# A helical minibinder against the KH-like domain of Der

The starting design is a 92-residue minibinder that lays two helices across the β-sheet of its target, the KH-like domain of the GTPase Der from Chlorobium luteolum. All structures here are computed, so every binding effect is a prediction rather than a measurement.

Target sequence: RKISTSALNRFLEEALAANHPSTRTGKELKIKYMTQIEAPWPVFAFFCNNPELVQTNFRKFLENKLREKFSLEGVTISLRFMQK

Starting design: MLSDREVRAAMRRIRDDGIEEGQEMVDEGMEADDVDILVRVFIEVLRELVERNRGSENFEDYLRLLARIERQLHRARRRVQAEIRAQRRAAS

Backbone model:
Amino acid sequence: RKISTSALNRFLEEALAANHPSTRTGKELKIKYMTQIEAPWPVFAFFCNNPELVQTNFRKFLENKLREKFSLEGVTISLRFMQK
Amino acid sequence: MLSDREVRAAMRRIRDDGIEEGQEMVDEGMEADDVDILVRVFIEVLRELVERNRGSENFEDYLRLLARIERQLHRARRRVQAEIRAQRRAAS
């Protein structure tokens, strides 16, 4: 049920390479790593330089790729962006 | 819909997962500040789980268990942070 941190960080590297996130100010969003919290629903925490730079379209991109990669279609998941 | 037993079990599993993840971060060379951020997100998820069960007749029990788990997580955080700082001092 819990996806390994190693698999998640490989996923993160691939996702960022495929779709480098744009920001409203042009400042670079940097996501350093991620992990999963195994609540009764999957929670994915991303550790980044500035959570305010995360735009809705990029959040949805990550959500869709997570569902596709880890077979979470139809599963309620939560993404949290934490300032490192 | 989770039963009382399932809610309490989920809260304890999140606690145990947080403690384990915090220790793994030490083994992987994470910084002391990263451990603080990790613990905060686990507590946020715990609080959300409890909040989702506000309507339960056992809600007050969940609040008491949450307070205990938060203390346990912070105690574990402080131990891990102390270990990280000690390792860095020995390495310098």

Helix 2 of the binder sets I37, L38, V41, F42 and V45 against a nonpolar patch made of the target's I37, V43, A45, F47 and M82. Around it, the binder's D34 pairs with target K84, and its E44 and E48 with target R80. Helix 1 touches the target's A39 and P40 and extends E21 toward target K2, T5 and T35.

Each mutant is built from, and compared with, the best design so far, called the parent. Replacements are always in the binder.

## I to V at position 37

The binder's I37, on helix 2, rests against target F47, M82 and K84. With valine there, the binder is predicted to hold the target much more loosely than the parent does.

The mutant cannot be placed reliably on the target. Valine is one carbon smaller and may fill this spot less well, at least among these neighbors. The parent stays.

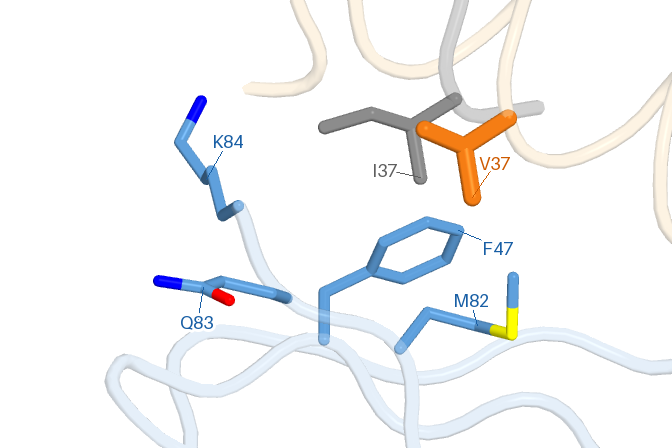
I to V at position 37, with the old side chain gray, the new one orange, and target F47, M82 and K84 blue. The close-ups each come from a single predicted structure, whose polar contacts are dashed; the discussion ignores those that don't recur across predictions.

## L to R at position 38

Next along helix 2, L38 leans on target F47. Per the model, arginine moves binding downward, and the replacement is dropped.

No trustworthy complex emerges, but a long, charged side chain is plausibly a poor substitute for leucine on a largely nonpolar patch.

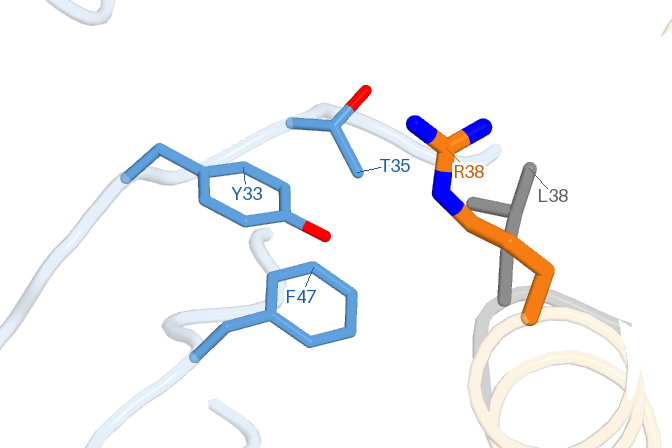
L to R at position 38, beside target Y33, T35 and F47.

## D to T at position 17, E to Q at position 48

D17 on helix 1 only grazes target K2 and E38, while E48 on helix 2 lies against target W41 and forms a salt bridge with R80. The call for this pair is that predicted binding is sharply down.

The mutant's placement is uncertain. Neutral glutamine cannot keep the salt bridge, which may matter, though threonine could share the blame. Neither is kept.

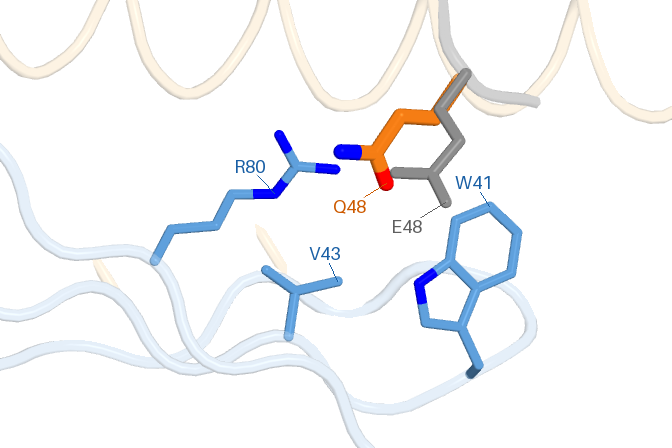
E to Q at position 48, laid onto the parent's pose near target W41, V43 and R80.

## V to L at position 41, V to D at position 45

Both valines sit mid-interface on helix 2: V41 touches target I37, A45 and M82, and V45 touches target I37 and V43. On this prediction, the replacements would make binding far weaker, so the parent stands.

There are no dependable new contacts to read. Burying aspartate's charge is probably costly, and leucine may add crowding.

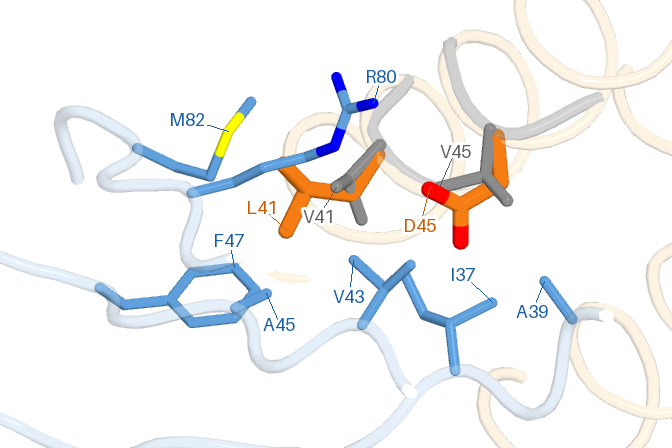
V to L at position 41 and V to D at position 45, overlaid on the parent's pose by target I37, V43, A45 and M82.

## D to A at position 17, V to A at position 41

The binder's D17 skims target K2 and E38, and its V41 nestles among target I37, A45 and M82. With both trimmed to alanine, the binder is expected to grip more loosely than the parent.

The model settles on no clear arrangement. Lost packing, lost charge near target K2, or both could be responsible, and the pair is set aside.

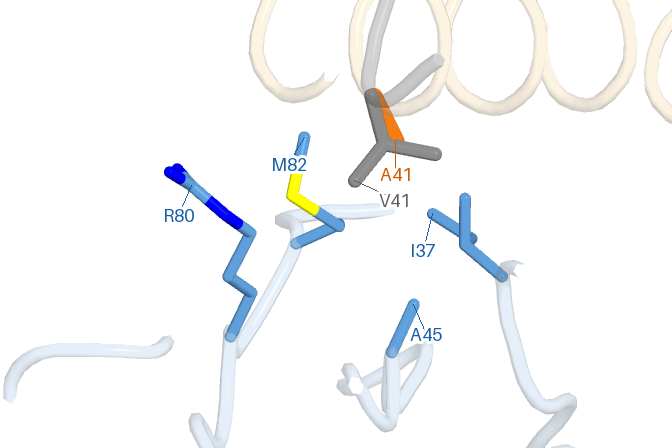
V to A at position 41, with target I37, A45, R80 and M82.

## D to T at position 34, E to A at position 48

Toward opposite ends of helix 2, D34 pairs with target K84, and E48 pairs with target R80 while touching W41. Modeled binding after these replacements moves steeply downward, and both acids stay.

The bound geometry is unresolved, but neither new side chain is charged, so losing the salt bridges is a likely cause.

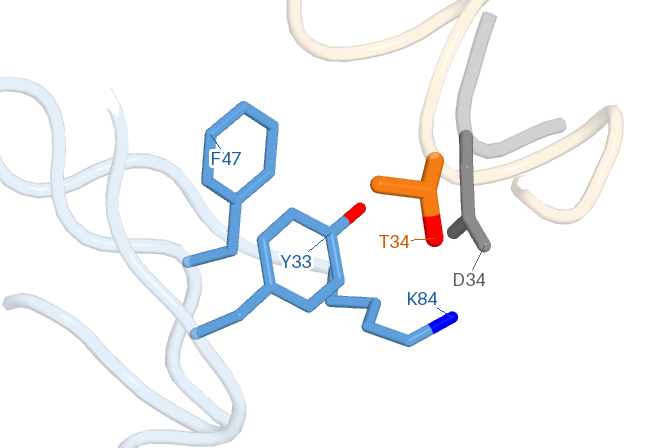
D to T at position 34, placed on the parent's pose beside target Y33, F47 and K84.

## H to Q at position 74

H74 sits on helix 3 and makes no lasting contact with the target. Here the computed call is that binding is up, and this mutant becomes the parent.

Q74 has no steady contact either. Elsewhere, the binder's E21 now nestles against target T5, and its D34 against target K84. The contacts do not explain how a remote replacement brings this about.

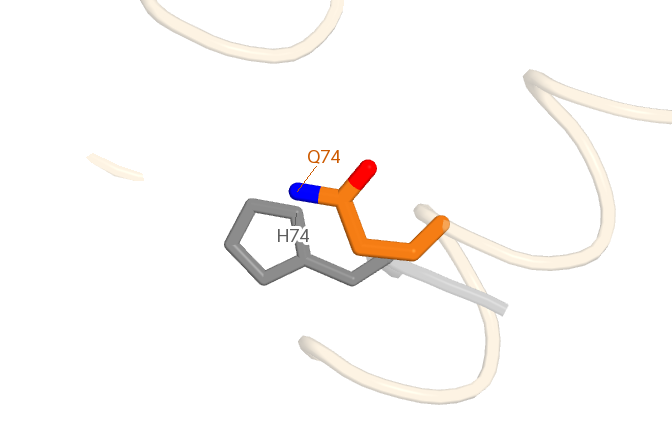
H to Q at position 74, with no target residue near enough to draw.

## R to Y at position 13, E to W at position 48

R13 on helix 1 brushes target E38, and the binder's E48 engages target W41 and R80. The two aromatic replacements would, on this prediction, make binding much weaker. Neither carries forward.

Where the mutant sits is unclear. Like the earlier mutants lacking E48, it gives up a salt bridge to target R80, a suggestive pattern, although each has a second replacement.

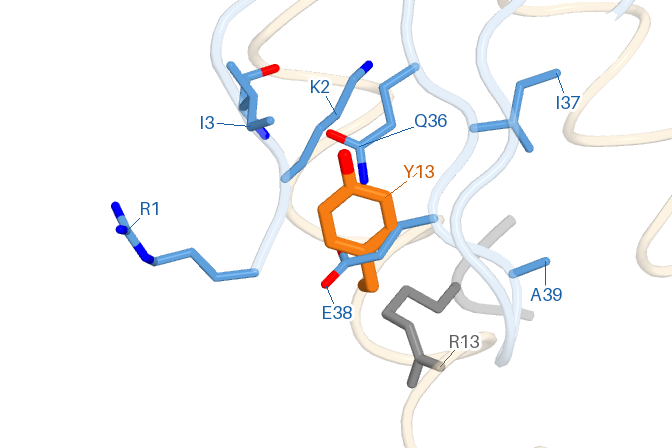
R to Y at position 13, laid onto the parent's pose near target K2, I37, E38 and A39.

## I to T at position 37, I to M at position 84

The binder's I37 contacts target F47, M82 and K84, whereas its I84, on helix 3, has no regular partner on the target. After both replacements, the predicted hold is far looser than the parent's, and they are discarded.

No reliable complex is available. Threonine is the likelier culprit, since it brings a hydroxyl to a nonpolar contact.

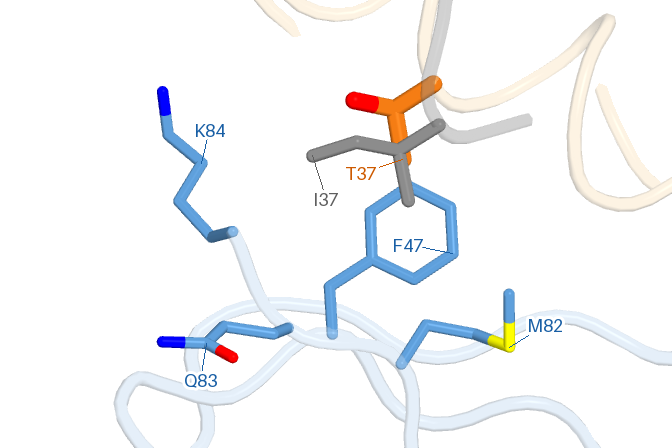
I to T at position 37, overlaid on the parent's pose with target F47, M82 and K84.

## E to L at position 31, R to P at position 40

E31, in the loop before helix 2, forms a salt bridge with target K84, and the binder's R40 lightly touches target M82 and Q83. Per the model, binding falls a long way, leaving the parent in place.

The mutant finds no convincing fit. Leucine removes a charge pair, and proline may distort the helix that carries most of the interface.

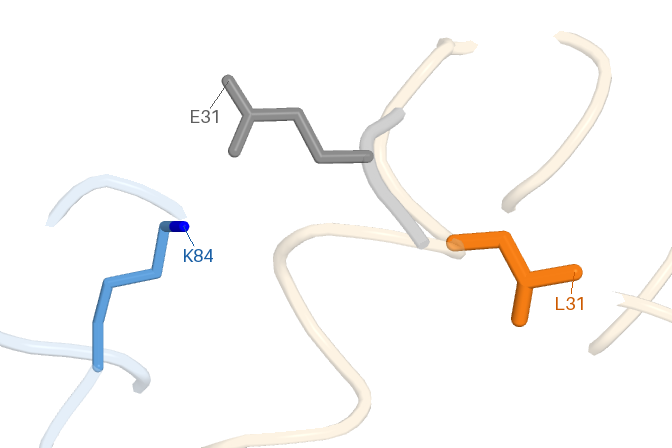
E to L at position 31, set on the parent's pose next to target K84.

## I to L at position 14, I to V at position 37

In the parent, I14 on helix 1 lies against target I37 and A39, and the binder's own I37 against target F47, M82 and K84. The call is that predicted binding is down, so the pair is not kept.

L14 only skims target I37, E38 and A39, while V37 keeps target F47 and K84 but loses M82. The binder's E44 picks up contact with M82, but its E21 loses packing with target T5 and a hydrogen bond to Y33. Looser packing along both helices may account for the drop.

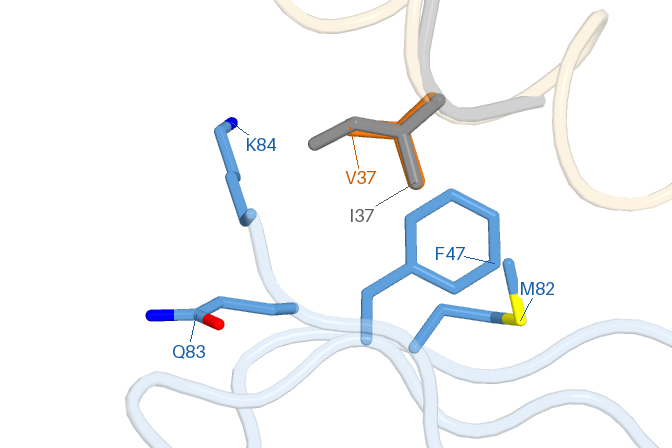
I to V at position 37, among target F47, M82, Q83 and K84.

## I to T at position 37

This time the isoleucine facing target F47, M82 and K84 is the only residue replaced. On this prediction, threonine would make binding far weaker, and the parent is unchanged.

The binding mode is undetermined, but this replacement evidently needs no help from position 84 to do harm. A smaller, polar side chain probably suits the target's phenylalanine and methionine poorly.

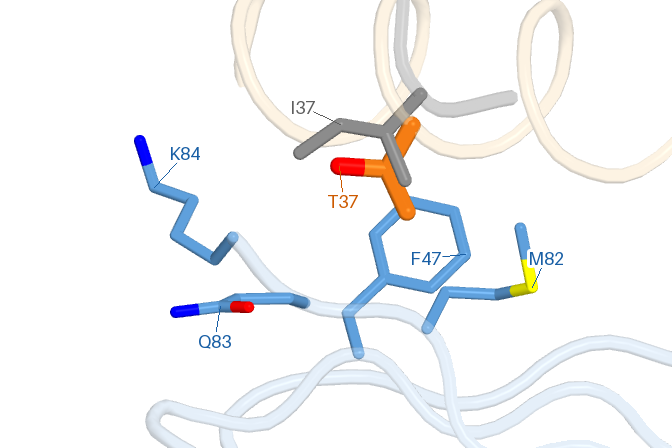
I to T at position 37, superimposed on the parent's pose by target F47, M82 and K84.

## V to A at position 41, F to Y at position 42

These helix 2 neighbors both touch target I37, and V41 also reaches target A45 and M82. After the two replacements, the binder is predicted to hold on much more tightly, and the mutant becomes the parent.

A41 retains only target M82. Y42 stays against target I37 and adds a hydrogen bond to K2. The binder's D17 now presses against target E38 and hydrogen-bonds to its backbone, and its E44 reaches target M82, although the packing gained with Q74 disappears.

Tyrosine's hydroxyl may supply a polar anchor while alanine lets the helices settle differently. Alanine at 41 also appears in an earlier losing pair, and neither replacement is tested alone, so the credit belongs to the combination.

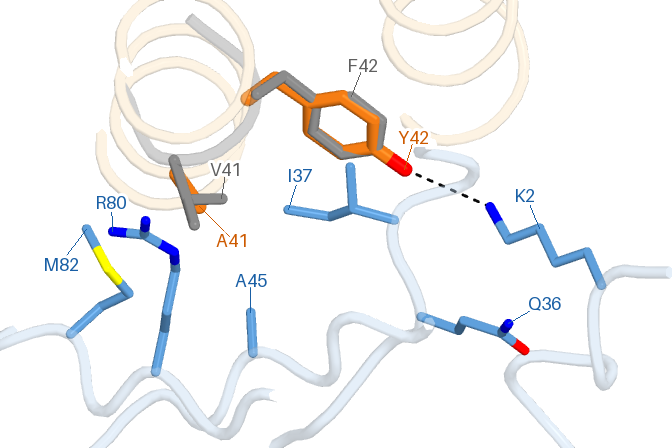
V to A at position 41 and F to Y at position 42, with target K2, I37, A45 and M82.

## I to V at position 37, E to G at position 44

On helix 2, I37 meets target F47, M82 and K84, while E44 pairs with target R80 and touches M82. Modeled binding moves upward, and both replacements pass into the new parent.

V37 keeps the same partners as isoleucine, and G44 hardly reaches target R80. These contacts do not explain the gain. Since valine fares badly in earlier backgrounds, its effect may depend on the residues at 41, 42 and 44.

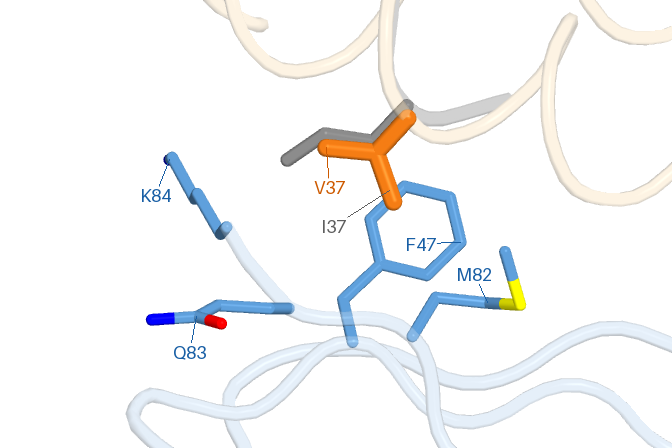
I to V at position 37, facing target F47, M82, Q83 and K84.

## Y to F at position 42, G to M at position 44

The binder's Y42 hydrogen-bonds to target K2 and rests on target I37, and its G44 is just within reach of target R80. The computed call is that binding is far down, so the parent remains.

The mutant cannot be positioned with confidence. Phenylalanine lacks the hydroxyl for that hydrogen bond, and methionine adds uncharged bulk beside target R80. Either could contribute.

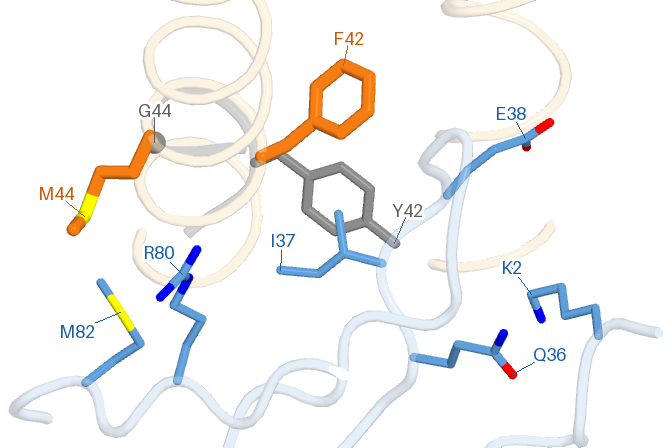
Y to F at position 42 and G to M at position 44, with target K2, I37, R80 and M82.

## I to H at position 14, E to Y at position 21

On helix 1, I14 touches target A39, while E21 forms a salt bridge with target K2 and hydrogen bonds with T5, Y33 and T35. As predicted here, the pair would make binding much weaker, and it is dropped.

H14 hydrogen-bonds to the backbone of target E38, but Y21 merely lies against target T5 and T35. The binder's M25 loses target Y33 and F47, and its R13 loses target E38. The new bond probably cannot repay the loss of glutamate's polar network.

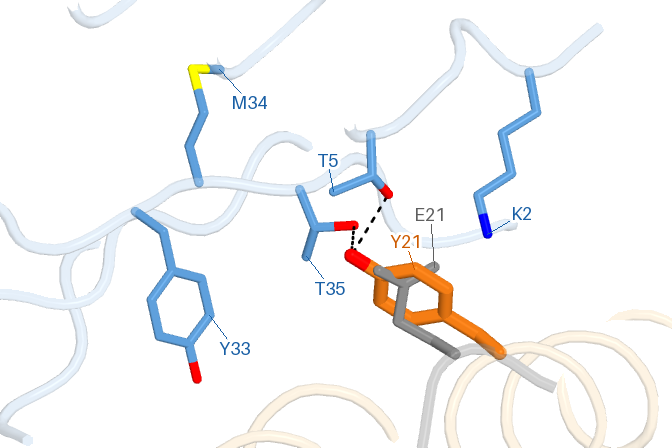
E to Y at position 21, near target K2, T5, Y33 and T35.

## D to R at position 17, D to W at position 34

The binder's D17 now pairs with target K2 and bonds to the backbone of E38, despite that residue's like charge. Its D34 lies along target K84 in a salt bridge. With both replaced, the modeled grip is far looser than the parent's, and neither replacement is kept.

R17 puts a positive charge near target K2. W34 spreads over target K32, Y33, F47 and K84, and the binder's D33 also meets K84. However, its E21 loses its bonds to target K2 and T5, and its R13 slips off target E38. Repulsion and broken salt bridges seem to outweigh the added surface.

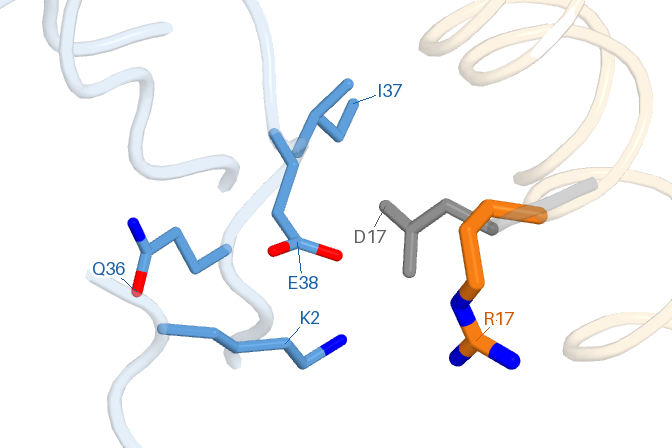
D to R at position 17, beside target K2, Q36, I37 and E38.

## E to W at position 21

The binder's E21 ties helix 1 to target K2, T5, Y33 and T35. Per the model, tryptophan sends binding sharply downward, and the parent stays.

W21 touches and hydrogen-bonds to target T35 alone. The binder's M25 loses target Y33 and F47, and its Y42 loses the bond to target K2. The bulky ring appears both to dismantle the polar network and to displace its neighbors.

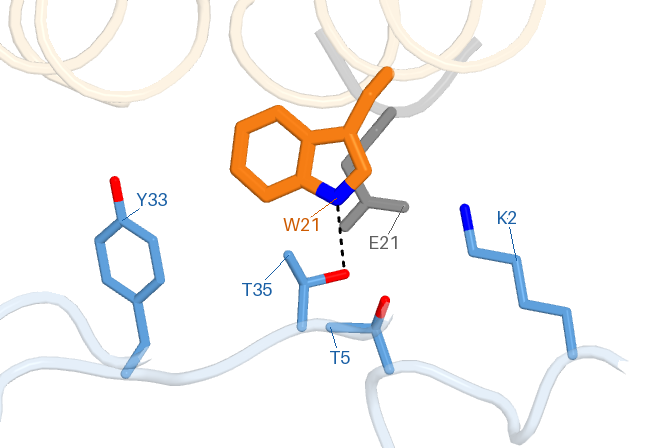
E to W at position 21, with target K2, T5, Y33 and T35.

## What this target wants from a binder

The best design overall carries I to V at position 37, V to A at 41, F to Y at 42, E to G at 44 and H to Q at 74. Its interface is confidently modeled, and its predicted binding is far better than the starting design's.

Final design: MLSDREVRAAMRRIRDDGIEEGQEMVDEGMEADDVDVLVRAYIGVLRELVERNRGSENFEDYLRLLARIERQLQRARRRVQAEIRAQRRAAS

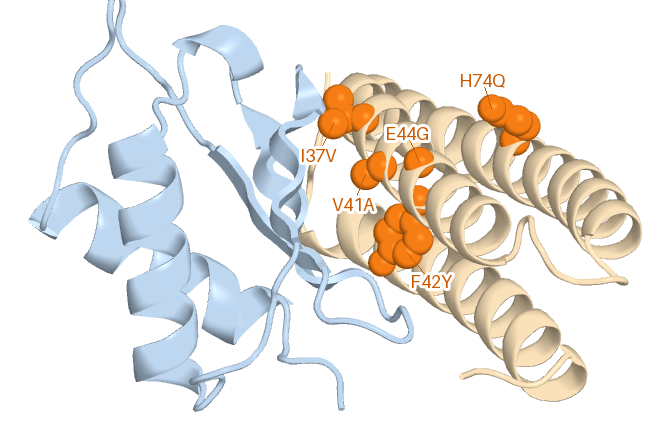
The final complex, with the target pale blue, the binder pale orange, and side chains that differ from the start as orange spheres.

The predictions favor a nonpolar center, with binder positions 37, 38, 41 and 45 covering the target's F47, M82, I37 and V43. Size depends on context: alanine at 41 succeeds together with tyrosine at 42, whose ring meets target I37 while its hydroxyl reaches K2. Valine at 37 succeeds only in that background, with glycine at 44.

Around the center, they favor acids facing the target's basic residues. Glutamate at 21, by target K2, has the most direct support. The cases for the binder's D17 near K2, E31 and D34 near K84, and E48 near R80 rest on paired replacements, and the salt bridge from 44 appears dispensable.

The predictions argue against threonine at 37, arginine at 38 and large aromatics at 21. With less certainty, they also disfavor a charge at 45, a positive charge beside target K2, and proline within helix 2.